# A minibinder for an mRNA-decapping enzyme-like protein

The starting design is a 64-residue minibinder that lays two helices against a patch of strands and an adjoining loop on its target, an mRNA-decapping enzyme-like protein from Auxenochlorella protothecoides.

Target sequence, possibly a single domain: MAAMKPVLNREAADQKAIGVLKRIDPDIEELLATVSHVVLYRFNPEGPAWIKTDVEGTLYVVKRRGQPRFRYIVLNKTGKEDFMEDIGAGFTSEIHKPYIMYRTDIDEVSSKVVGLWCHTEEECQRLGALFSRIQSLVPGNHASGAASILMGAAPEPEEALLRGLATNEALCDEFARELRAQNLL

Starting design: GMSFMEFMEFVHEQMRERGLDPENFTDKQRKKTGKFMTKMIAKVFSGAPSEEIEKRVKDFFDNL

Backbone model:
């Protein structure tokens, strides 16, 4: 059986990228995903309209030592500044192939909505699924503590456990391994 | 609730029904629209009921 060339080429490209990425962010522990080409759009609520930004290139999702545990980085092919976004509390996304749309702010006054156009629908689906799974690990992306309290649950121990699980280094590492085993990476 | 894409489609439909063209907005209308949309985006992503979202959008553009 012949080895798949795209897999081997991806590994070599990822190894080179890790060096560049770690200079940008020394806390990177692991590369979770590579999306070959994205174009970044920002939503302008005054329009209301999507505005294409100067950011386009290869997108990398990374696991980090410390907070935030997860981030994405775009190595910008335009020759302008690279772009990065923390995948943390308040990060909420929707898949609308070939786009992923997400919001990162919880402030009613300065909402930030981003659109990521992905070159292929397959990459879009994989990236969106990865964002969803990461969101389930990050504190503040589950039902609010107030709602849990109102329903009679003892949310302080459960919320502390969930936040501990989401910030626990060993559990985040096991989650990343599970993503690789499921071919989401 | 409704998705962000469904929300935007509804917003554009409500603007179209009223003959509102963003290219012709005054500065005052742009700023009002920006503040309103920012609030509504937060509600959409937090899962507010679609009936509430639709009513607020209609009321906003009726008075813009």
């Amino acid at each position: 059986m012949a080895a798949m060339k795209p897999v081997l080429n991806r590994e070599a490209a990822d190894q080179k990228a890790i060096g560049v990425l770690k200079r940008i962010d020394p806390d990177i522990e692991e590369l979770l995903a590579t999306v070959s080409h994205v174009v970044l759009y920002r939503f302008n609520p005054e329009g209301p309209a999507w505005i294409k930004t100067d950011v386009e290139g290869t997108l990398y999702v990374v696991k980090r030592r410390g907070q935030p545990r997860f981030r994405y980085i775009v190595l910008n092919k335009t020759g302008k500044e690279d772009f990065m976004e923390d995948i943390g509390a308040g990060f909420t996304s929707e898949i609308h192939k070939p786009y992923i749309m997400y919001r990162t702010d919880i402030d009613e006054v300065s909402s930030k909505v981003v659109g990521l156009w992905c070159h292929t629908e397959e990459e879009c689906q994989r990236l969106g699924a990865l964002f969803s799974r990461i969101q389930s690990l990050v504190p503040g992306n589950h039902a609010s503590g107030a709602a849990s309290i109102l329903m009679g649950a003892a949310p302080e121990p459960e919320e502390a456990l969930l936040r501990g699980l989401a910030t626990n280094e060993a559990l985040c590492d096991e989650f990343a391994r599970e993503l690789r085993a499921q071919n989401l990476l | 609730g409704m998705s962000f894409m469904e929300f935007m489609e509804f917003v554009h439909e409500q603007m179209r029904e009223r003959g509102l063209d963003p290219e012709n907005f005054t500065d005052k209308q742009r700023k009002k629209t920006g503040k309103f949309m920012t609030k509504m985006i937060a509600k959409v992503f937090s899962g507010a009921p679609s009936e509430e979202i639709e009513k607020r959008v209609k009321d906003f553009f009726d008075n813009l």

In helix 1, the binder's F4 rests on the target's F43, W50, M101 and V113, while binder residues M5 and M8 lie to either side. Helix 2 contributes M37, I41 and F45. The binder's M15 and P22 meet the target loop running from P45 to P48.

Nothing here has been measured: every structure and binding outcome is a prediction. Each step makes one or more swaps in the binder and is compared with the parent sequence, the best design up to that point.

## The two helices

Should M5L/F45W be made, recognition of the target is predicted to improve. L5 keeps methionine's contacts with the target's H96 and M101. The binder's W45 covers the target's T92, E94 and R103, as phenylalanine does, and also reaches Y102. The larger ring may help, but neither swap is tested alone, so the credit is shared. The pair is carried forward.

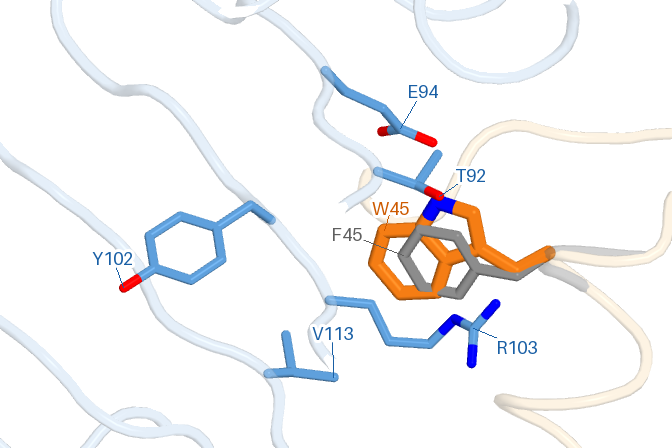
F45W beside the target's T92, E94, Y102, R103 and V113, with the old binder laid onto the new pose, the old side chain gray, the new one orange and target residues blue. In every panel, a dashed line is a polar contact in that particular model; the text follows the consensus of the predictions, so the two can differ.

Through T38F the binder is modified in helix 2, and its predicted affinity falls sharply. Threonine only grazes the target's P45, whereas phenylalanine lies against P45, S110 and S111. The added contact does not pay, perhaps because the ring crowds this edge of the site.

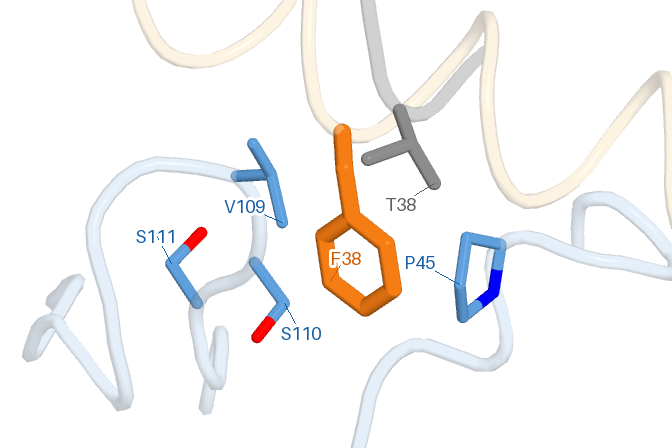
T38F with the target's P45, V109, S110 and S111.

When it comes to V11E, modelled binding gets much worse. Valine sits at the fringe of the target's P48, and with glutamate no reliable bound arrangement emerges. A charge may be costly in this nonpolar spot, or may disturb the binder's own core.

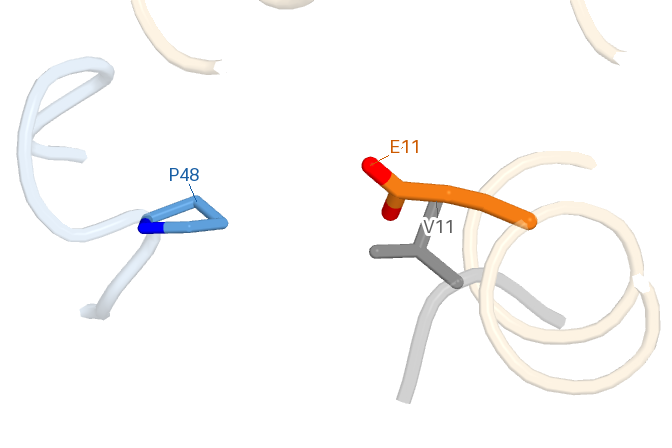
V11E with the target's P48.

Consider E9D, which tends to worsen predicted binding. Neither residue keeps a consistent hold on the target, so contacts do not explain the result. Aspartate is less suited to helices than glutamate and may unsettle helix 1.

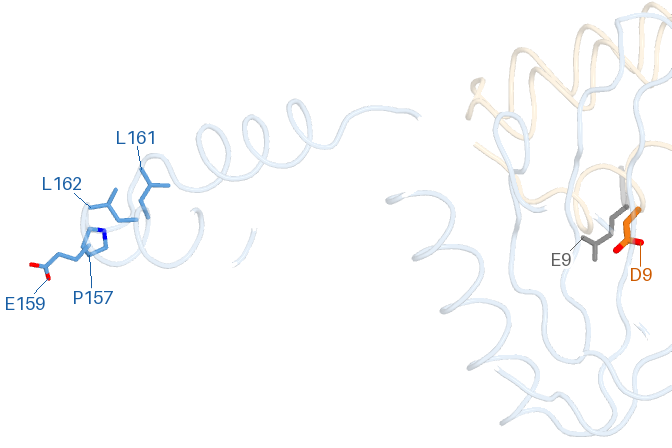
E9D with the target's P157, E159, L161 and L162.

## Helix 1 and the loop after it

Where L5Q is made, the binder's computed affinity slips. Glutamine keeps leucine's contacts with the target's H96 and M101 and adds hydrogen bonds to H96 and Y99. An amide must shed water to form such bonds, and they apparently do not make up for the lost hydrophobic surface.

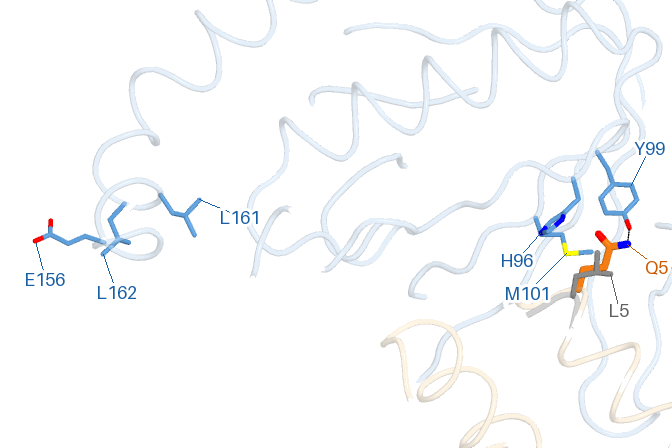
L5Q with the target's H96, Y99 and M101.

Should M8R be made, recognition is expected to deteriorate severely. Methionine nestles against the target's F43 and P48, while the arginine variant cannot be placed on the target with confidence. This nonpolar patch probably offers too little compensation for burying a charge.

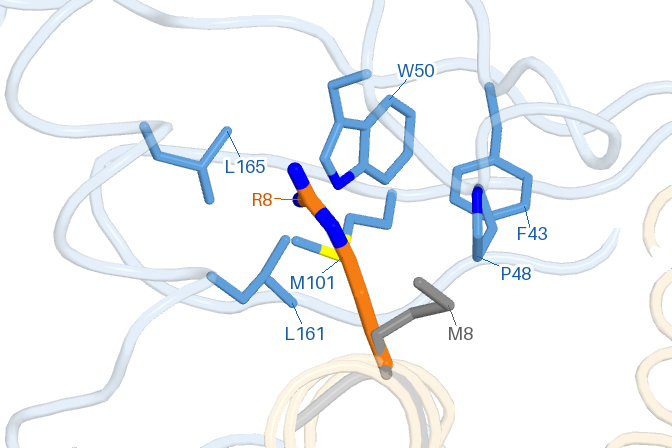
M8R, with the variant laid onto the earlier design's pose, near the target's F43, P48, W50 and M101.

With P22F the binder is altered in a loop, and its predicted affinity drops steeply. Both residues touch the target's G47, so the contacts leave the loss unexplained. Proline restricts the backbone and may hold this loop in a useful shape.

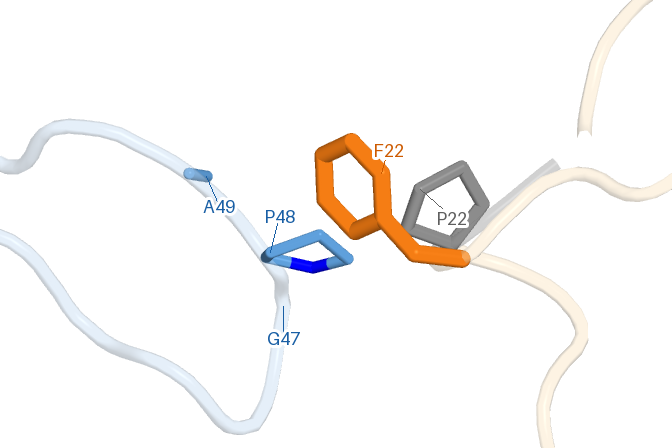
P22F with the target's G47, P48 and A49.

Now, when it comes to L5W, modelled binding gets better. Tryptophan retains leucine's contacts with the target's H96 and M101, extends onto Y99 and hydrogen-bonds to H96. A backbone hydrogen bond with the target's E94 also appears. Elsewhere, the binder's F4 leaves the target's F43, and the binder's W45 leaves E94. Unlike glutamine, tryptophan pairs its hydrogen-bonding group with a broad nonpolar face, which plausibly explains their different outcomes. W5 enters the parent sequence.

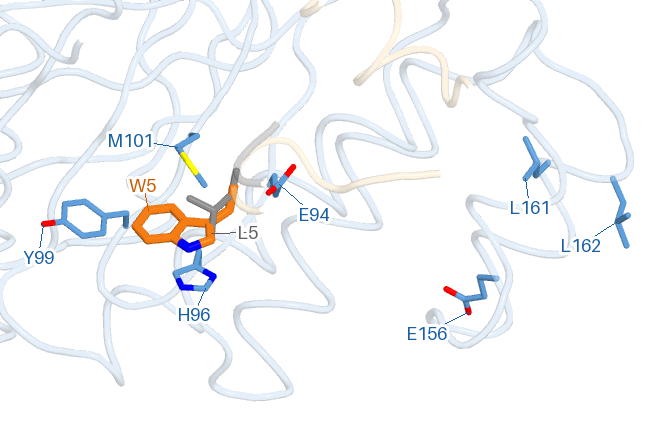
L5W with the target's E94, H96, Y99 and M101.

Consider M8L, which tends to improve predicted binding. Leucine stays on the target's F43 but trades P48 for W50, and the binder's H12 loses a hydrogen bond to the backbone of P48. A compact hydrophobic side chain seems to suit these aromatic rings better than flexible methionine does. L8 is carried forward.

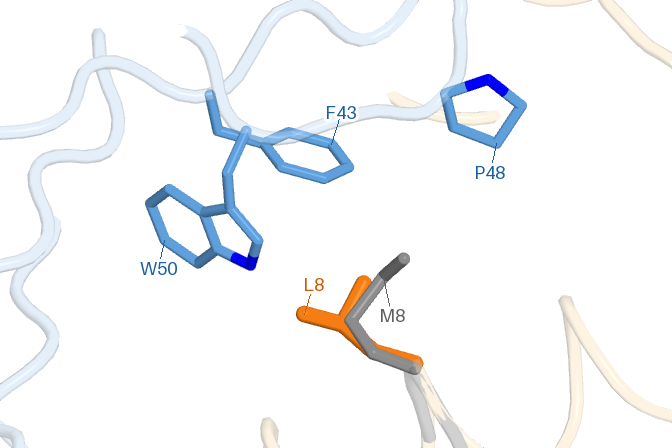
M8L with the target's F43, P48 and W50.

## Helix 2 and the N-terminus

Where M37N is made, computed affinity declines. Methionine spans the target's F43, P45 and P48, while asparagine reaches only P45, hydrogen-bonding to its backbone. The binder's F4 regains the target's F43, and its V11 and H12 settle against P48, but these gains apparently cannot replace a long nonpolar side chain.

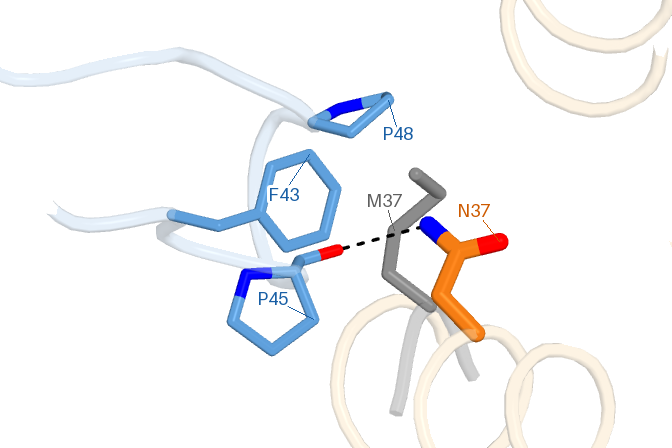
M37N with the target's F43, P45 and P48.

Should S3D be made, just ahead of helix 1, recognition is predicted to deteriorate. Serine hydrogen-bonds to the target's E94. Aspartate instead brings its own negative charge up against that glutamate, and repulsion is a likely cost.

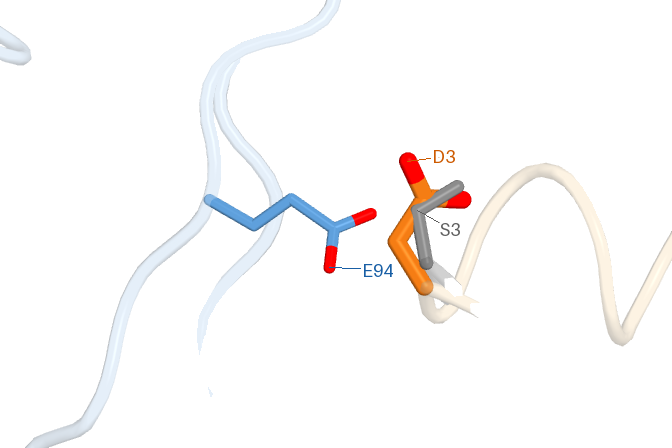
S3D with the target's E94.

Through S3V the same position becomes nonpolar, and predicted affinity falls. Valine only brushes the target's E94, without serine's hydrogen bond, and the binder's W5 loses the target's Y99. Since an uncharged replacement also does worse, the hydroxyl itself probably matters, whether for meeting E94 or for capping the helix.

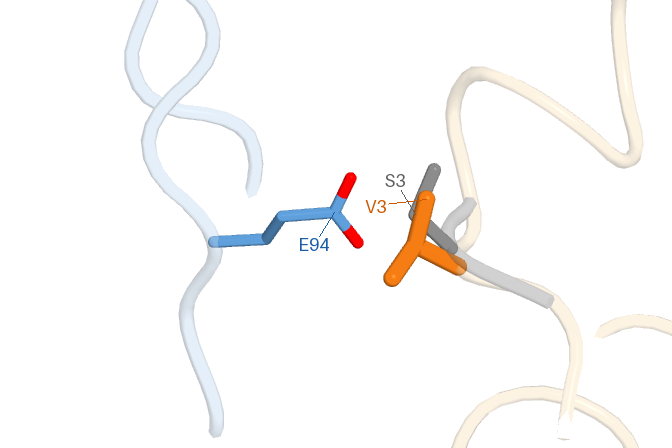
S3V with the target's E94.

## Around the target's F43 and its neighboring loop

When it comes to L8I, modelled binding stays about where it was. Isoleucine keeps the target's F43 but not W50. The binder's H12 recovers its hydrogen bond to the target's P48, and its W45 gains M101, while its S3 loses the bond to E94. These changes may offset one another, and they suggest that neither the W50 contact at this position nor the serine bond is indispensable. The parent sequence keeps L8.

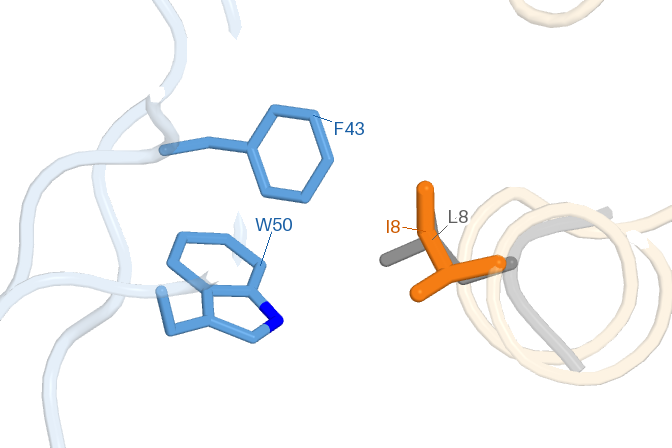
L8I with the target's F43 and W50.

Consider G34N, which is predicted to worsen binding greatly. Glycine skims the target's P45 and E46. Asparagine presses on E46, and the binder's H12 again bonds to the backbone of the target's P48. The loss despite these contacts suggests that helix 2 needs clearance where it passes the loop.

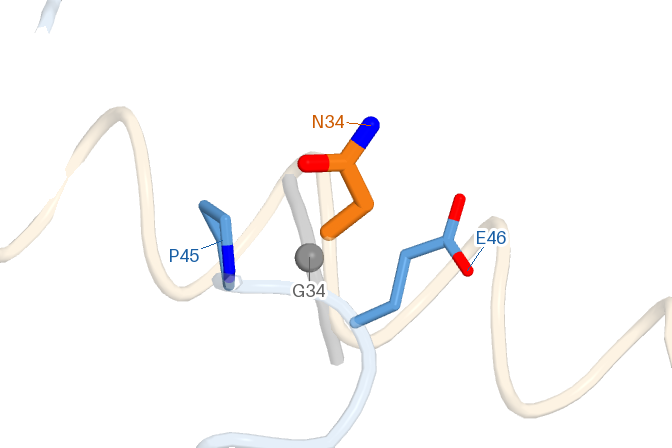
G34N with the target's P45 and E46.

Where F4Y is made, expected affinity slides a long way. Tyrosine keeps the backbone hydrogen bond with the target's E94 and the contacts with M101 and V113, but gives up W50. The binder's S3 also loses the target's E94, and its W45 loses V113. The added hydroxyl probably fits poorly in this nonpolar pocket and shifts the neighboring residues.

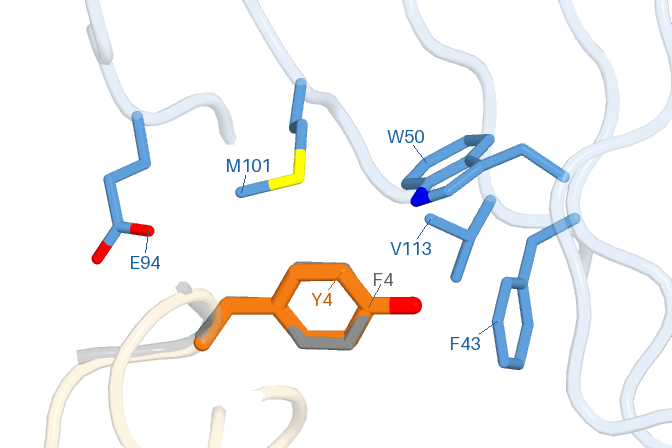
F4Y with the target's F43, W50, E94, M101 and V113.

Should I41L be made, recognition is predicted to deteriorate badly. Isoleucine bridges the target's F43 and V113, whereas leucine touches only F43. The binder's W45 also parts from the target's T92 and Y102, and its S3 from E94. Because the two side chains are isomers, shape is the likely cause: branching near the backbone may be needed to seat helix 2.

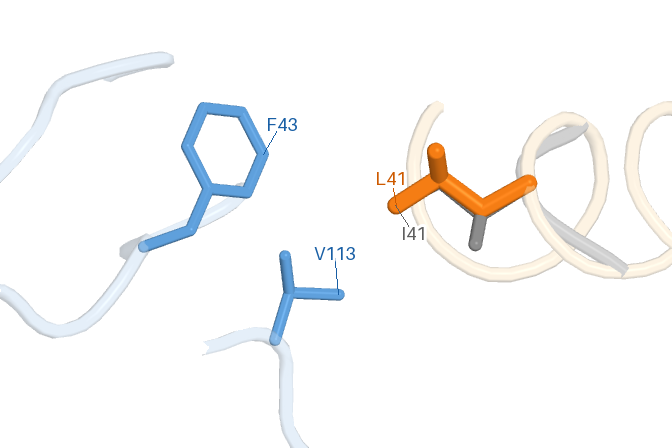
I41L, with the old binder laid onto the new pose, beside the target's F43 and V113.

## The final design

The best design overall is M5W/M8L/F45W. It is predicted to bind far better than the starting design, and its interface is modelled with confidence.

Final sequence: GMSFWEFLEFVHEQMRERGLDPENFTDKQRKKTGKFMTKMIAKVWSGAPSEEIEKRVKDFFDNL

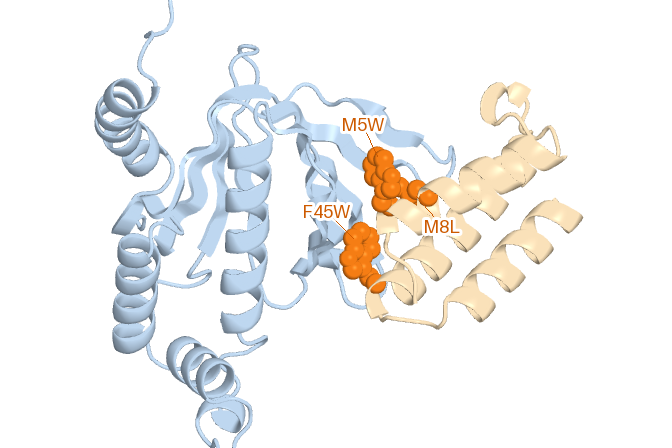
The whole final complex, with the target pale blue, the binder pale orange and side chains that differ from the start as orange spheres.

## What this target wants from a binder

The predictions favor close-fitting nonpolar side chains over the target's F43, W50, M101 and V113. On the binder, that means phenylalanine at position 4, leucine or isoleucine at 8 and isoleucine at 41, with methionine at 37 reaching toward the target's loop.

Tryptophans flank this core. The binder's W5 combines packing and hydrogen bonding around the target's H96, Y99 and M101. Its W45 covers the target's T92, Y102, R103 and V113, though its separate contribution is untested. Serine is preferred at binder position 3, beside the target's E94. Along the target's loop, the predictions favor keeping the binder's V11, P22, G34 and T38, while its M15 rests on the target's P48 but is never varied.

The predictions disfavor arginine at binder position 8, acidic residues at 3 and 11, aspartate at 9, polar amides at 5 and 37, and added bulk at 34 and 38. Even swaps as modest as F4Y and I41L are predicted to be costly, and extra hydrogen bonds do not appear to compensate for lost nonpolar fit.